# A minibinder against the flagellar protein FlbD

Target, FlbD from an Armatimonadota bacterium: MIKLTLFNDADVIVNADLIEFVERTPDTLVSLTTGKKVMVKESVEDVINKVISYRRLVAKNHRLFGPRGKNYSKTSVRGFGTWT

Starting binder: SPASRDEAIAILKAQLRAKVRRELPASDADIEQVVNETVEEVRRERGPGSSLRRMYERVLRRVIARLRARLQ

Predicted structure:
């Protein structure tokens, strides 16, 4: 879970595991795999850093031996942004 | 897939309405009307690539002023 800030200064708690796209429009738009979208004050870089920090916290809990598995999401899949 | 500019503006309008609703006892119909009108004015002034954050701030100031004038 990460906390982001709407333009109206309201906080929104986002499940980082559901983030699909983070776009610069030139403002930051966060799109979830559910179809929900939020416009936030944080930069794209800030959102990325918050996701990385969340992932590191999850890995520190020792239930996971670091990032899981192979890069199937990079290689298998979707064709978007994949270079083979 | 990436959002269109129109979709981003719809998201902006929702944030504007929520803020205005918290700040003023204007009706939902008045808030929606004034937000929609003011967003279209600022869109015409600013061009299509301009920051939505700056549009939000400019629109919010105008909407608050206009709705306050109506509530008197």
């Amino acid at each position: 879970m990460i906390k982001l800030t709407l333009f109206n200064d309201a906080d929104v708690i986002v499940n980082a595991d559901l983030i699909e796209f983070v776009e610069r429009t030139p403002d930051t738009l966060v799109s979830l795999t559910t179809g929900k979208k939020v416009m936030v004050k944080e930069s794209v870089e800030d959102v990325i850093n918050k996701v990385i920090s969340y992932r590191r916290l999850v890995a520190k809990n020792h239930r996971l031996f670091g990032p899981r598995g192979k890069n199937y999401s990079k290689t298998s899949v979707r064709g978007f942004g994949t270079w083979t | 897939s990436p959002a269109s500019r129109d979709e981003a503006i719809a998201i902006l309008k929702a944030q504007l309405r929520a803020k205005v609703r918290r700040e003023l006892p204007a009706s939902d119909a008045d808030i929606e009307q004034v937000v929609n009108e003011t967003v279209e004015e600022v869109r015409r002034e600013r061009g299509p690539g301009s920051s939505l954050r700056r549009m939000y701030e400019r629109v919010l100031r105008r909407v608050i002023a206009r709705l306050r004038a109506r509530l008197q």

None of these binders has been made or assayed, so all structures and effects on binding are predictions.

## Helix 1 and the loop before helix 3

The first variant combines Arg22Asn and Ser51Lys, and the modelled interaction is about as strong as before. In the starting binder, Arg22 hydrogen-bonds to the backbone of target Asn8, while loop residue Ser51 grazes target Asp27. The variant cannot be placed reliably, so its contacts are unknown. The starting design remains the baseline.

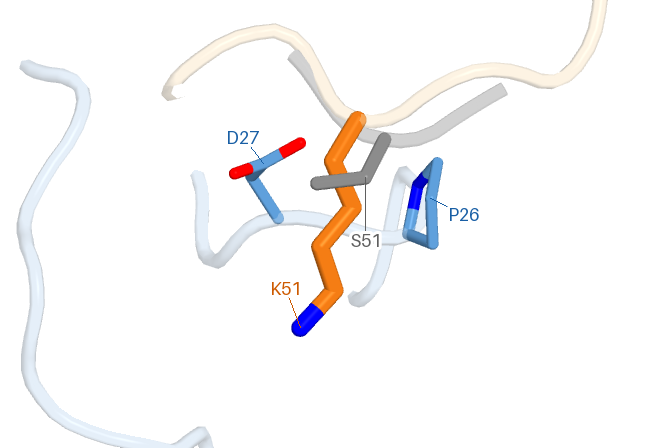
Ser51Lys beside target Pro26 and Asp27, with the old side chain in gray, the new one in orange and target residues in blue. Here and below, any dashes link polar atoms that lie close in one sampled model; the discussion ignores those that don't recur across predictions.

With Ile11Val and Lys19His, the modelled interface improves, and both mutations enter the baseline. Ile11 rests against target Lys37, whereas the smaller valine also meets Leu29 and Val38 on the target's strands. His19 touches target Asn8, as the lysine did. Binder Gln15 gains contact with target Met39, and binder Tyr56 leaves target Asn8. Valine may let the helix sit closer, though the two mutations cannot be credited separately.

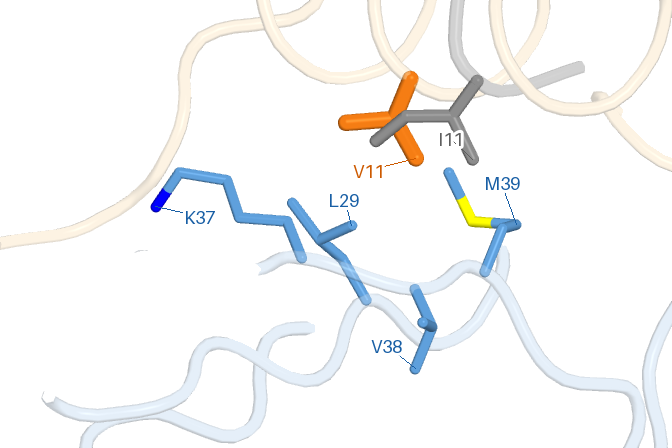
Ile11Val with target Leu29, Lys37, Val38 and Met39.

Val11Leu weakens the modelled interaction and is dropped. No dependable binding geometry emerges, but the longer leucine may fit poorly where valine sits among target Leu29, Lys37 and Val38.

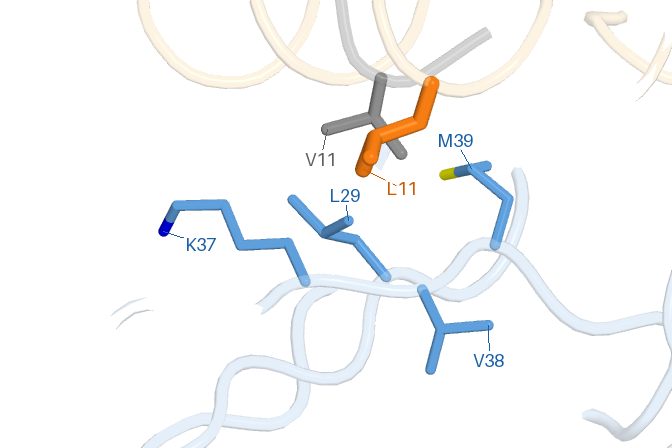
Val11Leu with target Leu29, Lys37, Val38 and Met39.

Ala10Arg strengthens the modelled interaction and joins the baseline. Neither side chain touches the target consistently, so the effect looks indirect. Binder Ser4 replaces the Ala3 backbone as the hydrogen-bond partner of target Glu23, and binder Ala8 and Val11 both reach target Met39.

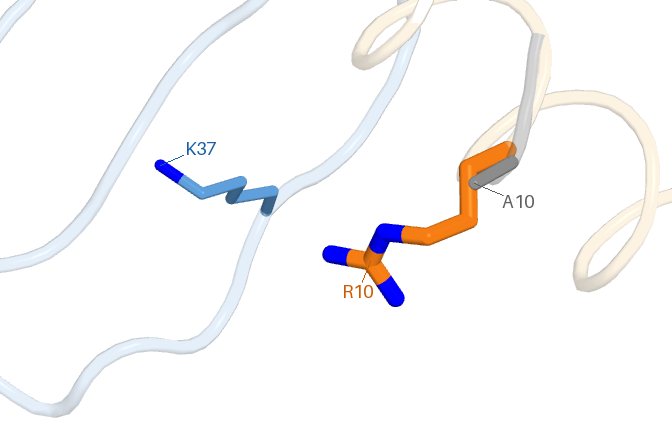
Ala10Arg with target Lys37.

## The helix faces at target Phe7 and Leu29

After Tyr56Leu, the modelled interface deteriorates sharply, so tyrosine stays. Its ring, on helix 3, lies against target Phe7. The variant has no trustworthy placement, but leucine plausibly lacks the reach and flat surface that suit an aromatic partner.

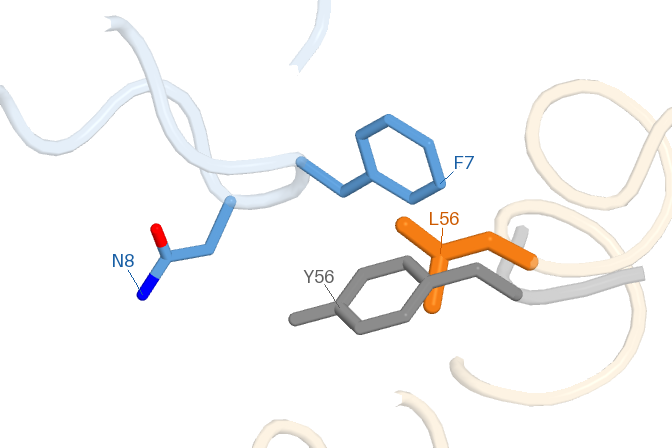
Tyr56Leu with target Phe7 and Asn8.

Pairing Val11Ile with Val59Ala makes the modelled interaction much weaker, and neither is kept. Binder Val11 contacts target Leu29, Lys37, Val38 and Met39, while Val59 has no persistent target partner. The new arrangement is uncertain: isoleucine could crowd the interface, or alanine could loosen the binder's own fold.

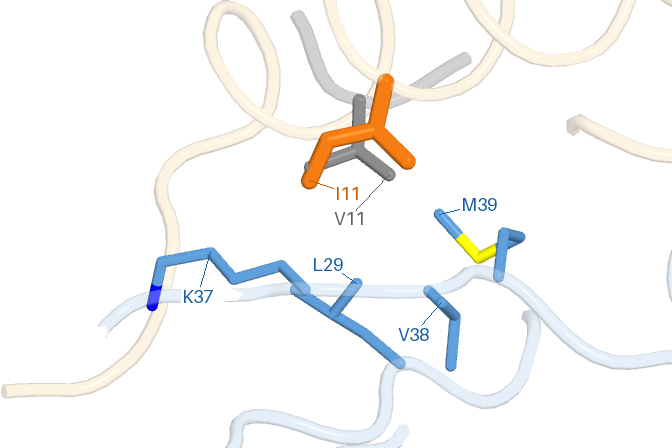
Val11Ile with target Leu29, Lys37, Val38 and Met39.

Val11Met greatly weakens the modelled interaction and is discarded. Again, the binder has no reliable position. Every variant that enlarges Val11 fares worse, suggesting that the patch around target Leu29 and Val38 has room only for a compact side chain.

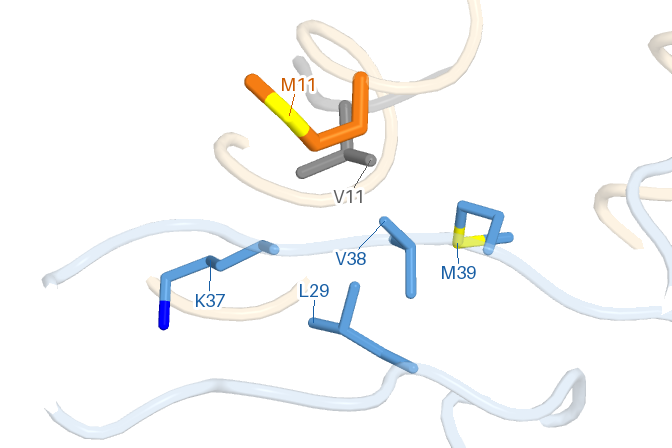
Val11Met with target Leu29, Lys37, Val38 and Met39.

## Around target Thr25, Asp27 and Lys41

When Arg5Val accompanies Leu52His, the modelled interface deteriorates, and the baseline stands. Val5 loses the arginine's hydrogen bond to the backbone of target Thr25. His52 keeps the leucine's contacts with target Asp27 and Met39 and adds hydrogen bonds to Asp27 and the Thr25 backbone, but binder Ala8 parts from Thr25 and Met39. The new bonds may not repay those losses and the cost of burying a polar group.

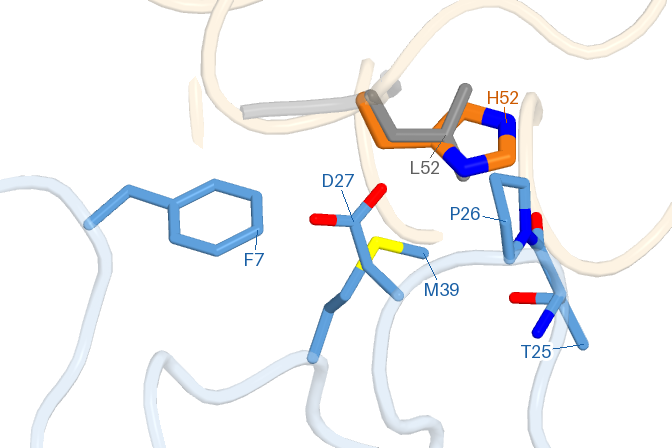
Leu52His with target Phe7, Thr25, Pro26, Asp27 and Met39.

Ala8Met plus Gly49Met gives a weaker modelled interaction and is set aside. Met8 touches target Thr25 and Met39 just as alanine does, and Met49 loses glycine's faint contact with target Pro26. Hydrogen bonds from binder Ser4 and Arg5 disappear, although the Ala3 backbone regains target Glu23. Extra bulk may displace helix 1, or the loop may need glycine's flexibility.

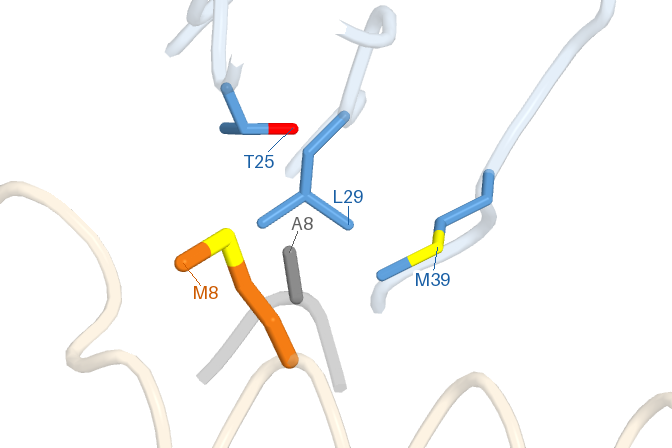
Ala8Met with target Thr25, Leu29 and Met39.

With Arg5Ser and Leu52Arg, the modelled interaction gets weaker, and both are dropped. The hydrogen bond to the target Thr25 backbone passes from binder position 5 to Arg52, which also reaches target Phe7 and Pro26. However, binder Ala8 and Val11 lose target Met39, and the binder's Arg53 backbone releases target Asp27. The wider reach seems to come at the expense of neighbouring contacts.

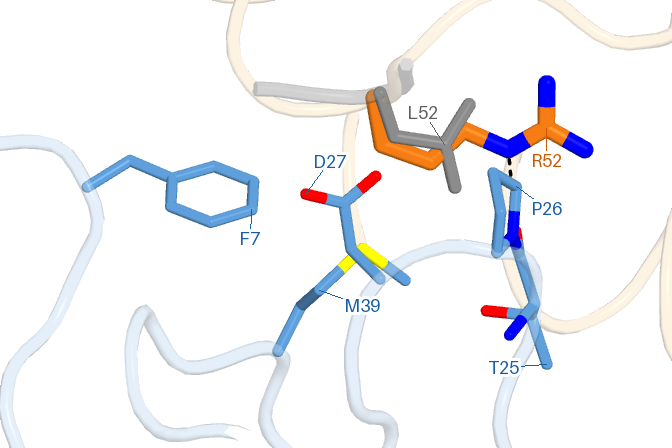
Leu52Arg with target Phe7, Thr25, Pro26, Asp27 and Met39.

Arg53Leu improves the modelled interface greatly and becomes part of the baseline. Both residues lie against target Phe7 and Lys41 and bond through their backbone to target Asp27. Arginine, though, puts a positive charge beside Lys41. Leucine probably relieves that repulsion while preserving the nonpolar contact.

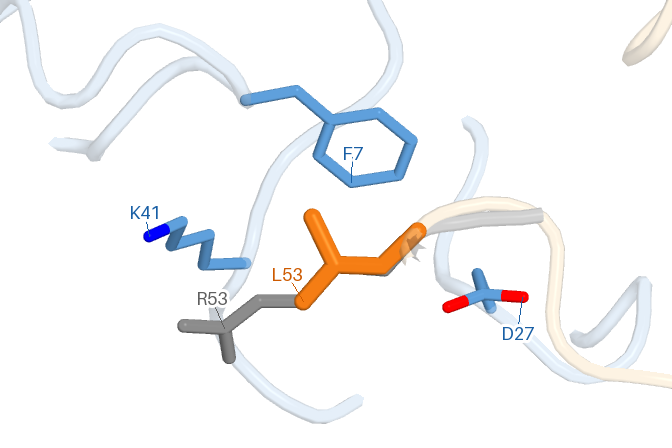
Arg53Leu with target Phe7, Asp27 and Lys41.

Leu52Ala and Tyr56Gln together leave the modelled interaction far weaker and are not adopted. Ala52 holds target Asp27 but falls short of Met39, while Gln56 touches target Phe7 and Met39. Binder Arg5 and Ala8 lose target Thr25, and binder Glu7 loses target Leu29. New contacts, including a salt bridge from binder Glu57 to target Lys41, apparently cannot make up for the lost nonpolar bulk.

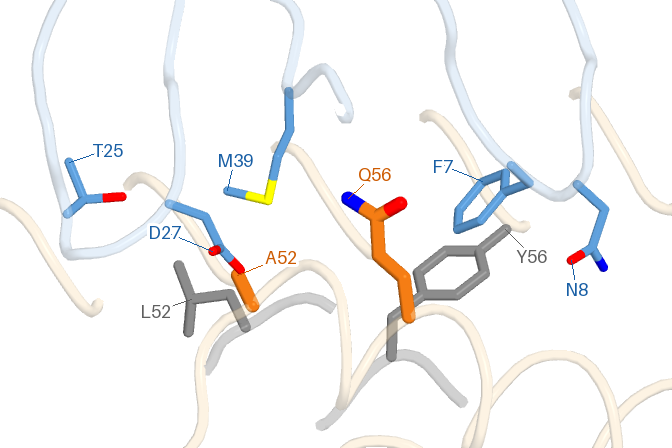
Leu52Ala and Tyr56Gln with target Phe7, Asn8, Thr25, Asp27 and Met39.

In the Arg5Tyr and Leu52Asn variant, the modelled interface deteriorates, leaving the baseline unchanged. Tyr5 leans on target Thr25 and Pro26 without arginine's hydrogen bond. Asn52 bonds to the Thr25 backbone and touches target Phe7 and Met39. Those nonpolar neighbours may prefer leucine, but each polar replacement at 52 comes with the loss of Arg5, so the cause is unresolved.

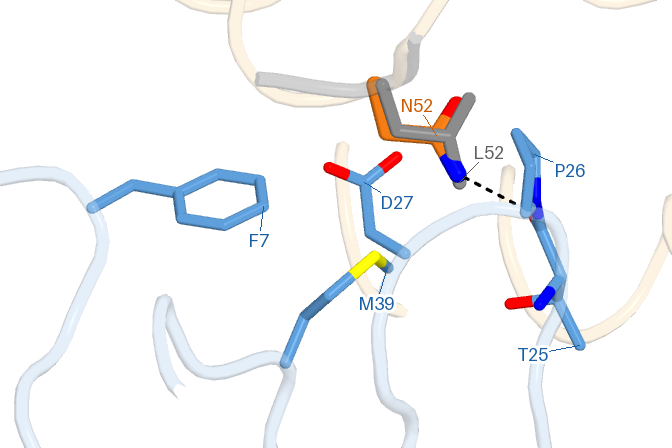
Leu52Asn with target Phe7, Thr25, Pro26, Asp27 and Met39.

Leu53Ala makes the modelled interaction much weaker, so leucine is retained. Alanine keeps target Phe7 and the backbone bond to target Asp27 but no longer reaches Lys41. Being uncharged appears insufficient: the side chain probably also needs enough length to meet that lysine's hydrocarbon stem.

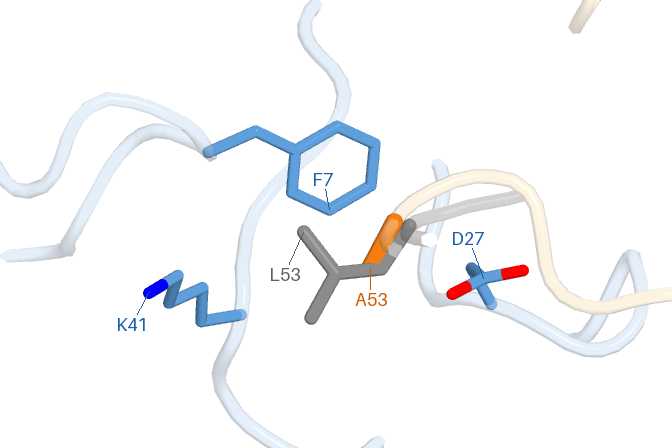
Leu53Ala with target Phe7, Asp27 and Lys41.

Ser51Asp causes a large deterioration in the modelled interface and is rejected. Serine only brushes target Pro26 and Asp27, but aspartate brings a negative charge next to Asp27. Repulsion is the likely cause, even at a position with so little direct contact.

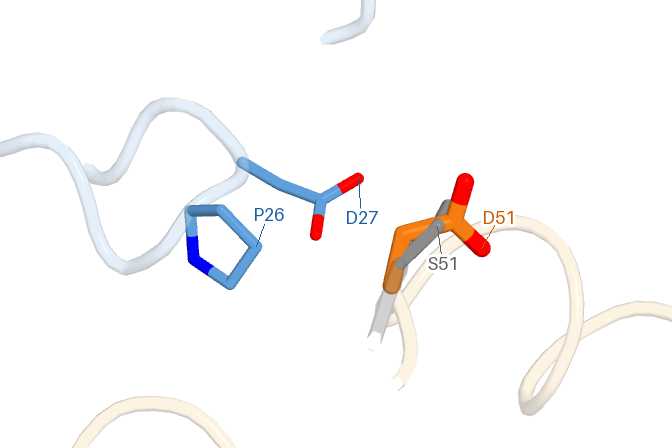
Ser51Asp with target Pro26 and Asp27.

Combining Arg5Tyr with Leu53Arg weakens the modelled interaction, and neither carries forward. Tyr5 only skims target Thr25, where arginine makes a hydrogen bond. Arg53 still meets target Phe7 and Lys41 but loses the backbone bond to target Asp27. Both lost bonds may contribute, as may the restored positive charge at 53.

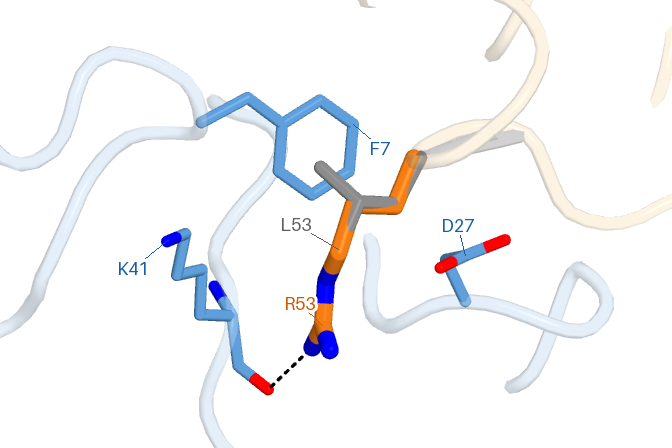
Leu53Arg with target Phe7, Asp27 and Lys41.

## The N-terminal turns of helix 1

With Ser4Asp, the modelled interaction gets much weaker, so serine stays. Its hydrogen bond to target Glu23 gives way to two neighbouring carboxylates, which probably repel. Binder Glu7 also loses target Leu29, and binder Ala8 loses target Met39, consistent with this end of the helix being pushed away.

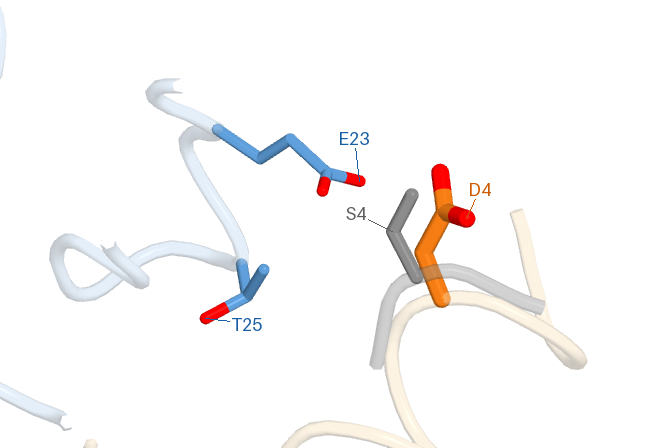
Ser4Asp with target Glu23 and Thr25.

Under Arg5Phe and Ala8Leu, the modelled interface deteriorates severely, and the baseline is kept. Phe5 loses the bond to target Thr25 and finds no lasting partner. Leu8 adds target Leu29 to alanine's contacts, but the binder shifts: its Ser4 releases target Glu23, and its Leu12 moves from target Phe7 to Met39. A bulky residue at 8 may act as a wedge.

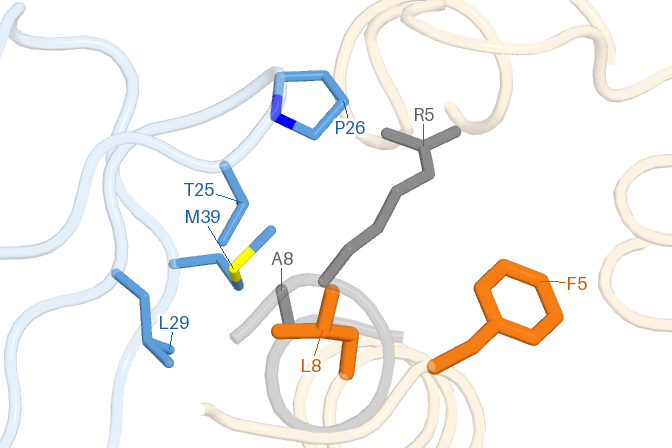
Ala8Leu and Arg5Phe with target Thr25, Pro26, Leu29 and Met39.

Ala8Gly with Leu12Met makes the modelled interaction stronger, and both enter the baseline. Alanine sits against target Thr25 and Met39, whereas glycine only grazes these and Leu29. Met12 keeps leucine's contact with target Phe7. Binder Glu7 gains a salt bridge to target Lys37, and binder Ser51 a hydrogen bond to target Asp27. The binder may settle closer, though either mutation could be responsible.

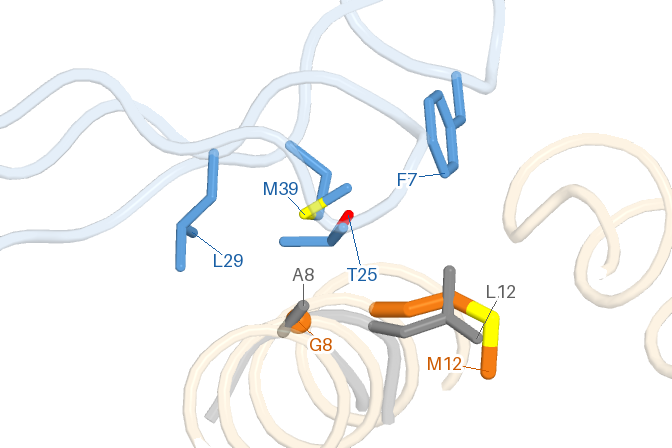
Ala8Gly and Leu12Met with target Phe7, Thr25, Leu29 and Met39.

## The interface as a whole

The best design carries Ala8Gly, Ala10Arg, Ile11Val, Leu12Met, Lys19His and Arg53Leu. Its interface is confidently predicted, and its modelled interaction is far stronger than the starting binder's.

Best design: SPASRDEGIRVMKAQLRAHVRRELPASDADIEQVVNETVEEVRRERGPGSSLLRMYERVLRRVIARLRARLQ

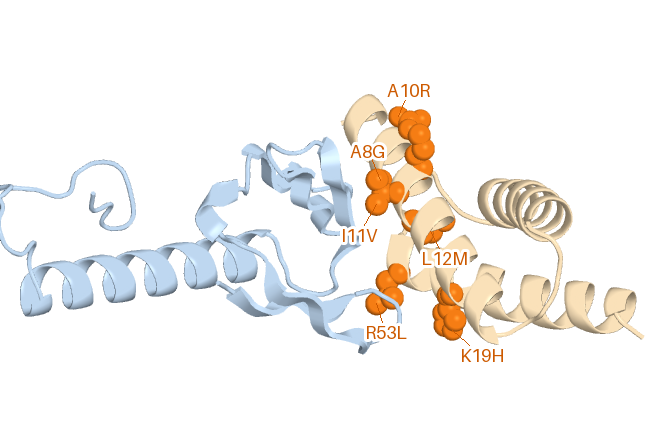
The final complex, with the target in pale blue, the binder in pale orange and side chains that differ from the start as orange spheres.

The predictions favor a closely fitted nonpolar centre. On helix 1, this means a compact valine at 11 against target Leu29, Lys37, Val38 and Met39, and probably a very small residue at 8. Target Phe7 is surrounded by binder Met12, Leu52, Leu53 and Tyr56. Position 56 does best with its aromatic ring, and 53 with an uncharged side chain long enough to reach target Lys41. Leucine seems preferred at 52, though that evidence comes only from paired mutations.

Around this centre, the predictions favor complementary polar groups. Binder Ser4 and Ser51 hydrogen-bond to target Glu23 and Asp27, binder Arg5 and Gln15 to the target backbone at Thr25 and Met39, and binder Glu7 pairs with target Lys37. Binder Arg10 helps without a steady contact.

The changes to the binder that the predictions disfavor are acidic residues at 4 or 51, arginine or alanine at 53, added bulk at 11 and probably 8, and loss of the ring at 56.